Nanobody substitutions against PTS lactose/cellobiose transporter subunit IIA

The target is PTS lactose/cellobiose transporter subunit IIA from Latilactobacillus curvatus: MENMEEISFNIITYSGQAKANVMAAIDASRKFTGDKAEIEALVTEARNHLKTAQESHFKVLSQYAKDQVNIIDPLYMHAEDQMMSAETFLDFANELIETNIALYELRGRLK

The starting nanobody, numbered sequentially, is: DVQLQASGGGSVQAGGSLRLSCVASQNISTFEVLGWYRQVPGSQRERVALIFAGFIEYAGSVEGRFTISRDNAKNSIYLQMNNLKPEDSAVYYCRALNLRDYWGQGTQVTVSS

Structure prediction before any mutation:
């Protein structure tokens, strides 16, 4: 397994970038005025960053299986925790964004 | 953008002590990983100490002699270096990582026999 420190750092940074885009998408949804373009762009970018982290994770798991490695690496475990946190955050953010859009539509009907 | 300002290097005789400081331009509690690295000319940077997720990890060559710490109130990371040896001579860099990977500018440590 080559350079686990840098692989772990890449997973952490891409997970953080995904979370930052998710937060921006939630903020944009609170200010929604009828145009989803900004929200969709931010969510897409978050998914792209998360995909990059997930691909690094899969490469590590595949290499562990090939090499029959059963080593606990605390930095890598922390990186996985950050990736799982970002995955969960994106899932909840999508639900919150839908709710914010529905609230905007309801307000328009109530006048 | 985050800036890291390293300081505290200098010249000291073997057996002496130095304390390195690294001041961040933003709240260091937002970083997932904090650390110190060192580089001797012609070599790659090598890890000295890391803080992450409540763990502290040291390179074997410095364990028991160096202590990494943080002070969130001062946005600072420290490296206390005791019982210094000539092989500890290097430029020392602080590192902080969250959604981006940040490095300080380095501070020179020179240990004479």
């Amino acid at each position: 397994m080559e350079n686990m420190e840098e692989i772990s750092f890449n997973i952490i940074t891409y997970s953080g970038q995904a979370k930052a885009n998710v937060m921006a998408a939630i903020d944009a949804s609170r200010k929604f005025t009828g145009d989803k373009a900004e929200i969709e762009a931010l969510v897409t970018e978050a998914r792209n960053h998360l995909k990059t982290a997930q691909e690094s994770h899969f490469k590590v798991l595949s290499q562990y299986a090939k090499d029959q490695v059963n080593i606990i690496d605390p930095l890598y475990m922390h990186a996985e925790d950050q990736m799982m946190s970002a995955e969960t955050f994106l899932d909840f953010a999508n639900e919150l964004i839908e709710t914010n859009i529905a609230l905007y539509e309801l307000r328009g009907r109530l006048k | 953008d985050v800036q890291l300002q390293a300081s505290g290097g200098g010249s000291v005789q073997a057996g002496g002590s130095l304390r390195l400081s690294c001041v961040a331009s933003q709240n260091i509690s937002t970083f997932e990983v904090l650390g110190w690295y060192r580089q001797v000319p012609g070599s790659q940077r090598e890890r000295v100490a890391l803080i992450f997720a409540g763990f502290i990890e040291y390179a074997g060559s410095v364990e028991g002699r160096f202590t990494i710490s943080r002070d969130n109130a001062k946005n600072s990371i420290y490296l206390q270096m005791n019982n210094l040896k000539p092989e500890d001579s290097a430029v020392y860099y602080c590192r902080a990582l969250n959604l981006r990977d940040y490095w300080g500018q380095g501070t020179q440590v020179t240990v004479s026999s």

All structures and binding effects described here are computed rather than measured.

The binder carrying A53G and L99I is predicted to bind about as well as the starting design, which remains the current lead. In CDR2, glycine gives up most of alanine's contact with target His78. In CDR3, isoleucine keeps the packing against target Gly16 and Gln17 and the backbone hydrogen bond to Gln17.

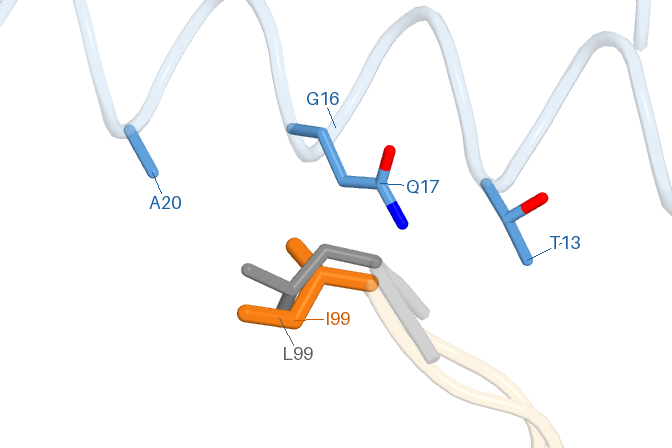
L99I beside target Gly16 and Gln17, with the old side chain gray, the new one orange and target residues blue. Each close-up shows one of several predicted models, with close polar atoms joined by dashes; the text goes by what most predictions agree on, which may be fewer bonds.

The modelling suggests that L50I with N98S leaves recognition about the same, so the lead stands. Both positions only graze the target before and after. Binder Glu32 lets go of target Gln82, which hints that this contact is dispensable.

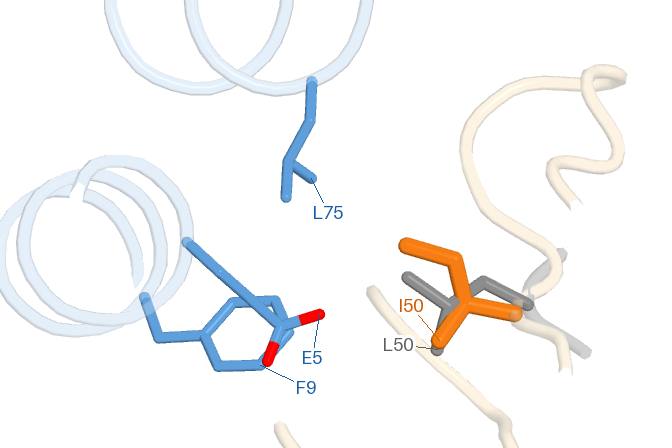
L50I near target Glu5, Phe9 and Leu75.

The L50F and L97P mutant's affinity is estimated to be far below the current lead's, and it is dropped. Binder Leu97 had rested on target Phe9, Ile12 and Thr13, whereas the mutant cannot be placed reliably. Proline may distort CDR3, though the bulkier residue 50 could also contribute.

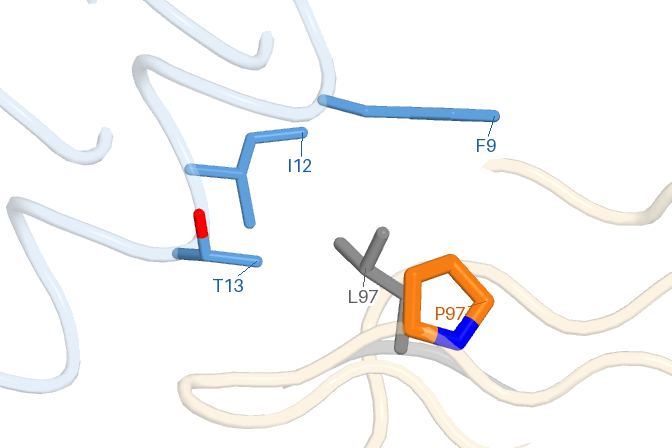
L97P laid onto the earlier pose, near target Phe9, Ile12 and Thr13.

With E32D and R100G, predicted affinity increases, and this mutant becomes the current lead. In CDR1, Asp32 keeps the hydrogen bond to target His78, loses the one to Gln82, and now packs against the histidine as well. The shorter acid may fit more snugly, but removing the binder's Arg100, which only brushed target Thr13, could also matter.

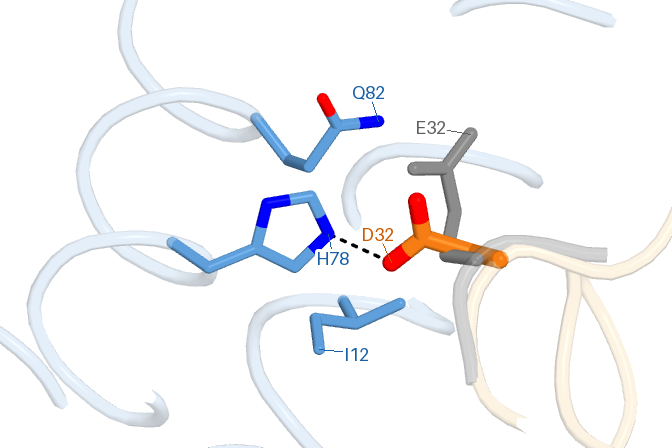
E32D among target Ile12, His78 and Gln82.

The D32L and L97M mutant is expected to be a weaker binder than the current lead. Met97 still lies on target Phe9, but Leu32 leaves target His78 for Thr13 and Gly16, and CDR2 contacts rearrange. Leucine's side chain cannot hydrogen bond, so the binder may have lost a polar anchor.

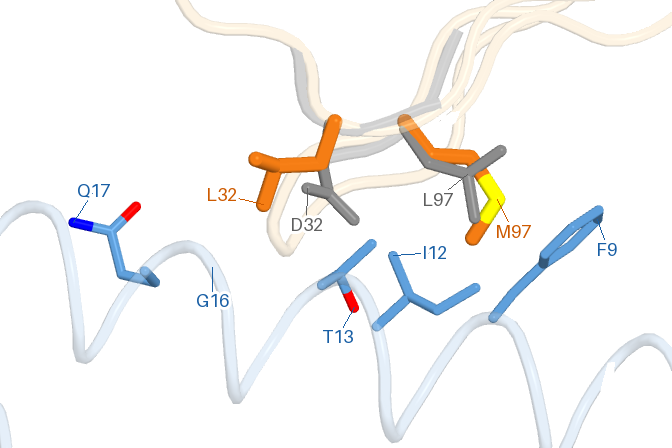
D32L and L97M near target Phe9, Thr13 and Gly16, with the old binder laid onto the new pose.

Carrying D32L and A53S, the binder is predicted to underperform the current lead. Ser53 gains a hydrogen bond to target His78, but Leu32 again abandons that histidine, and binder Leu99 loses its backbone bond to target Gln17. D32L, common to both rejected mutants, is the likelier cause.

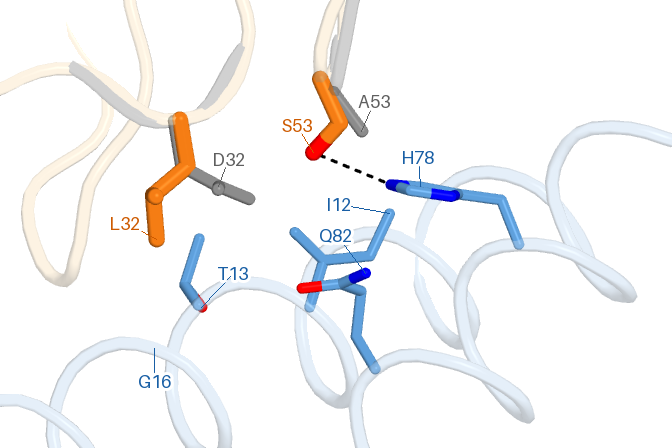
D32L and A53S near target Ile12, Thr13 and His78, with the old binder laid onto the new pose.

Our model suggests that R95D with L97I severely hinders recognition, and the lead is unchanged. Binder Arg95 had formed a salt bridge with target Glu5 and leaned on Phe9. No dependable pose emerges for the mutant, but an aspartate here would plausibly repel that glutamate.

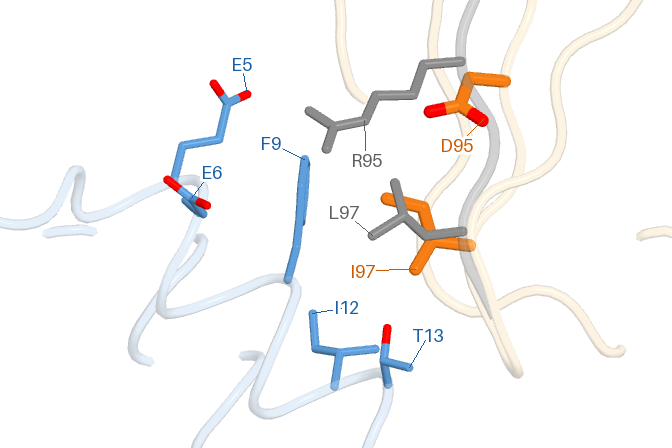
R95D and L97I near target Glu5, Glu6 and Phe9.

The I28V and L97I mutant's affinity is estimated to be higher than the current lead's, and both substitutions are carried forward. Residue 28 makes no lasting target contact in either form, and Ile97 sits on target Phe9 as leucine did, so the contacts do not explain the gain. The result does point to R95D as the previous mutant's problem.

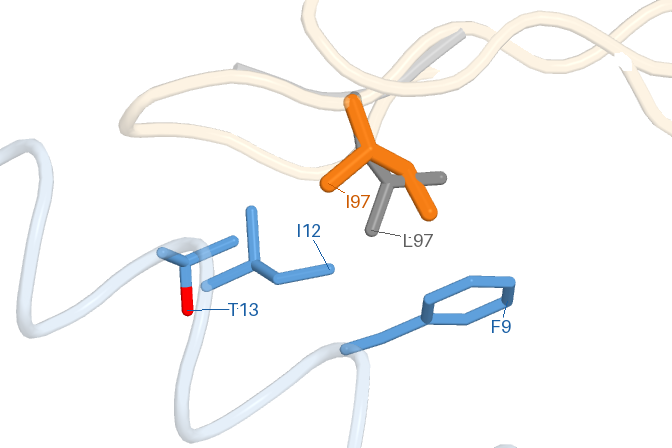
L97I beside target Phe9, Ile12 and Thr13.

With I97P and N98D, computed affinity falls far below the current lead's. Ile97 had covered target Phe9 while Asn98 only skimmed target Ile12 and Thr13, and the mutant has no trustworthy placement. Proline at 97 is again suspect, though its effect is not isolated.

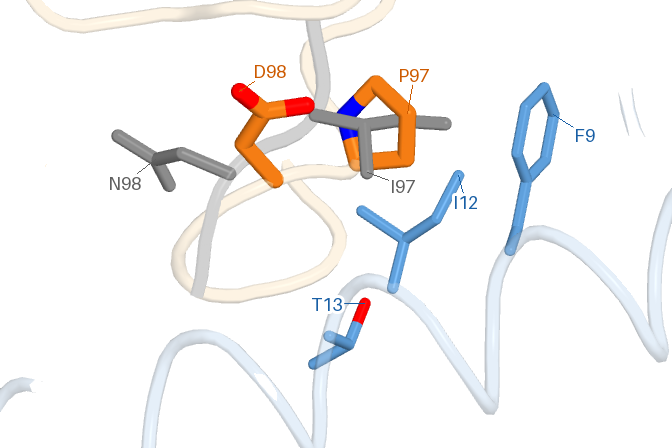
I97P and N98D near target Phe9, Ile12 and Thr13.

The D32E and L99M mutant is predicted to bind much like the current lead, which is retained. Glu32 recovers its hydrogen bond to target Gln82 but stops packing against His78, while Met99 extends to target Ala20. A loss and a gain may be cancelling.

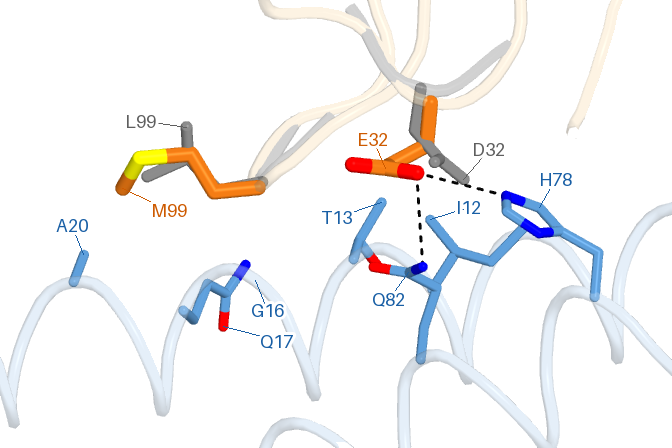
D32E and L99M with target Gln17, Ala20, His78 and Gln82.

The binder carrying D32W and F55L is expected to fall far short of the current lead. Asp32 had nestled among target Ile12, His78 and Gln82, with binder Phe55 against target Pro74. The mutant's pose is unresolved, but tryptophan may be too large for the aspartate's place.

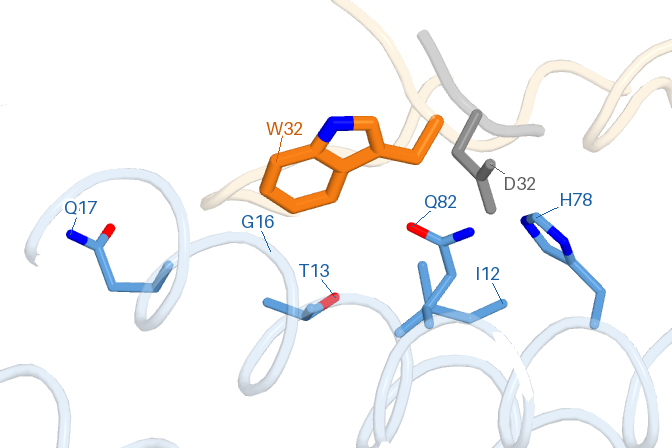
D32W near target Ile12, His78 and Gln82.

The modelling suggests that L50F with E57Y hinders recognition relative to the current lead. Leu50 had packed against target Phe9, and Phe50 presses on target Glu5 too, perhaps crowding its salt bridges. Residue 57 goes from brushing target Pro74 to making no consistent contact.

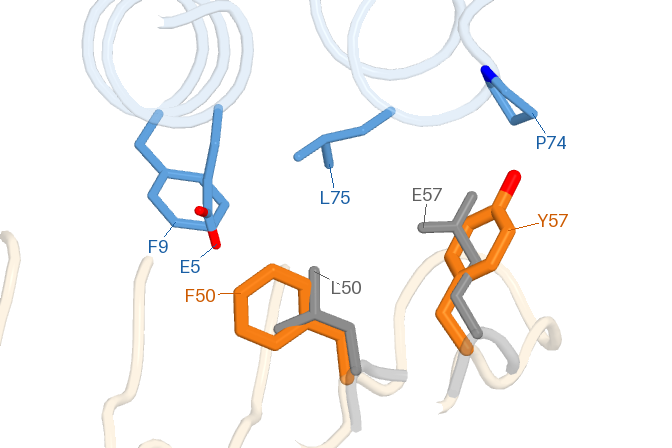
L50F and E57Y near target Glu5, Phe9 and Pro74.

For L50Q with N98H, affinity is estimated to be far lower than the current lead's. No binding mode can be assigned with confidence. A polar glutamine probably suits target Phe9 less well than leucine did, although histidine at the binder's peripheral position 98 may share the blame.

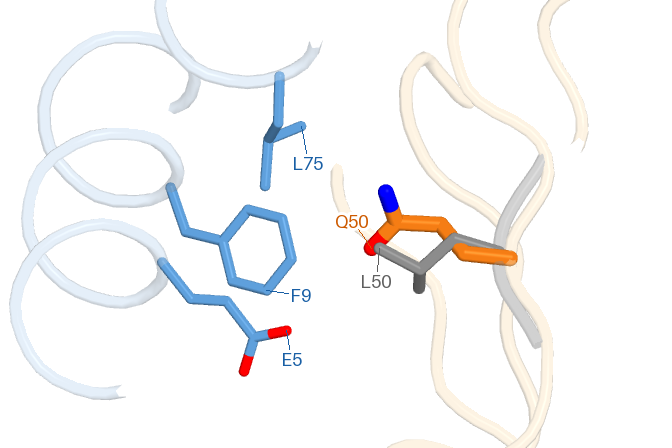
L50Q laid onto the earlier pose, near target Glu5, Phe9 and Leu75.

With E57I and G100H, predicted affinity is roughly maintained, and the lead stays. Ile57 finds no stable partner, and His100 only grazes target Thr13, as glycine did, along with Gln17. Both positions appear to lie at the tolerant rim of the interface.

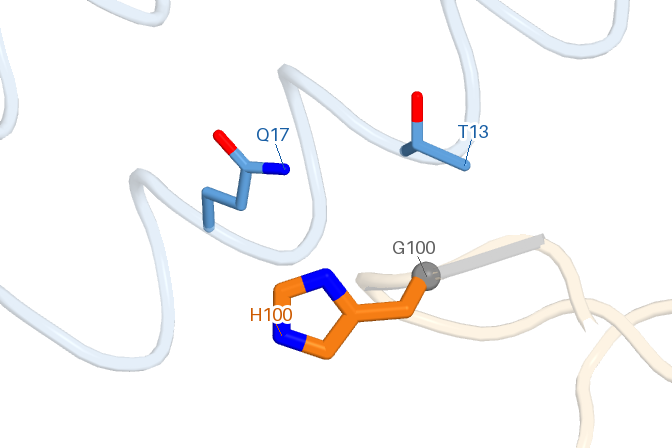
G100H beside target Thr13 and Gln17.

The F52V and D101K mutant is modelled as a weaker binder than the current lead. Phe52 had spanned target Pro74, Leu75 and His78, whereas valine meets Ile12 and His78, and binder Asp32 loses its hold on that histidine. Lys101 gains a salt bridge to target Glu6 and a hydrogen bond to Asn10, but these apparently cannot offset the disturbed packing.

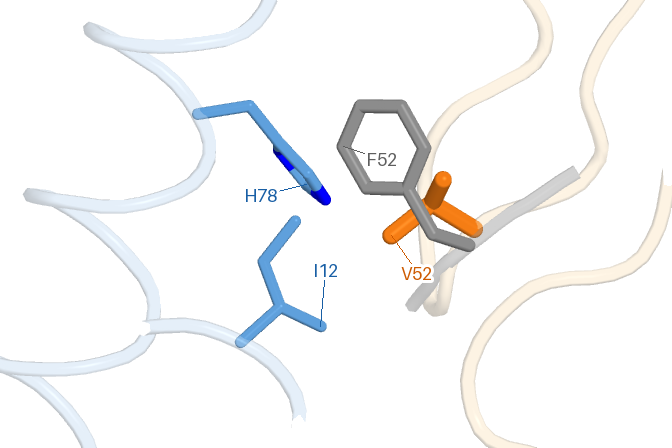
F52V near target Ile12 and His78, with the old binder laid onto the new pose.

The binder carrying F55R and L99M is predicted to outperform the current lead, and replaces it. Arg55 lies against target Pro74 as phenylalanine did. The longer Met99 keeps leucine's contacts with target Gly16 and Gln17 and adds Ala20. That reach may help, but L99M gave no net gain alongside D32E, so neither substitution can take sole credit.

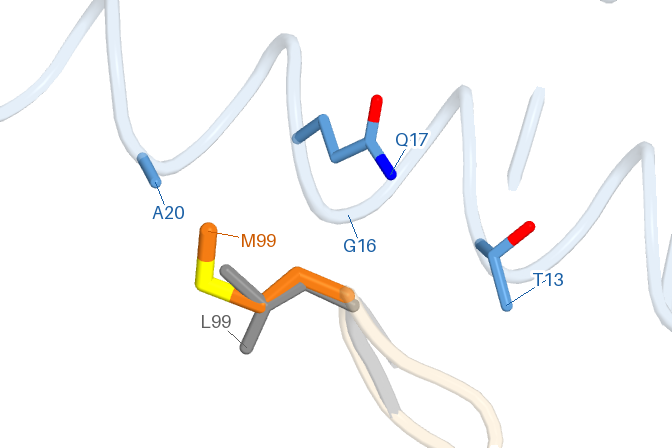
L99M along target Gly16, Gln17 and Ala20.

The best design overall thus carries I28V, E32D, F55R, L97I, L99M and R100G. It is predicted to bind far better than the start, with moderate confidence in the modelled interface. Its sequence is: DVQLQASGGGSVQAGGSLRLSCVASQNVSTFDVLGWYRQVPGSQRERVALIFAGRIEYAGSVEGRFTISRDNAKNSIYLQMNNLKPEDSAVYYCRAINMGDYWGQGTQVTVSS

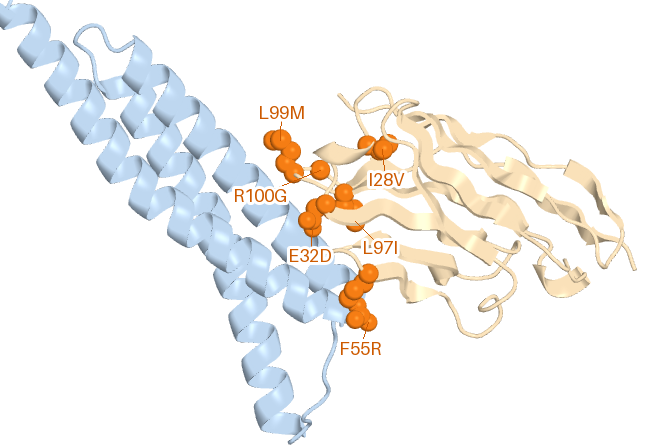
The final complex, with the target pale blue, the binder pale orange and side chains that differ from the start as orange spheres.

Against this helical surface, the predictions favor hydrophobic packing held between polar anchors. Target Glu5 pairs with the binder's Arg47 and Arg95 and hydrogen bonds to its Tyr37. Target His78 appears best served by a short acid at binder position 32, with an aromatic ring at 52 that also covers target Pro74 and Leu75. Target Phe9 is suited by aliphatic side chains at binder positions 33, 50 and 97. At binder position 99, methionine reaches target Ala20 while keeping the backbone bond to Gln17, and at 55 either arginine or phenylalanine can lie on target Pro74.

Although each was tested only alongside another substitution, the changes the predictions argue against in the binder are proline at 97, an acid at 95, leucine or tryptophan at 32, phenylalanine or glutamine at 50, and valine at 52.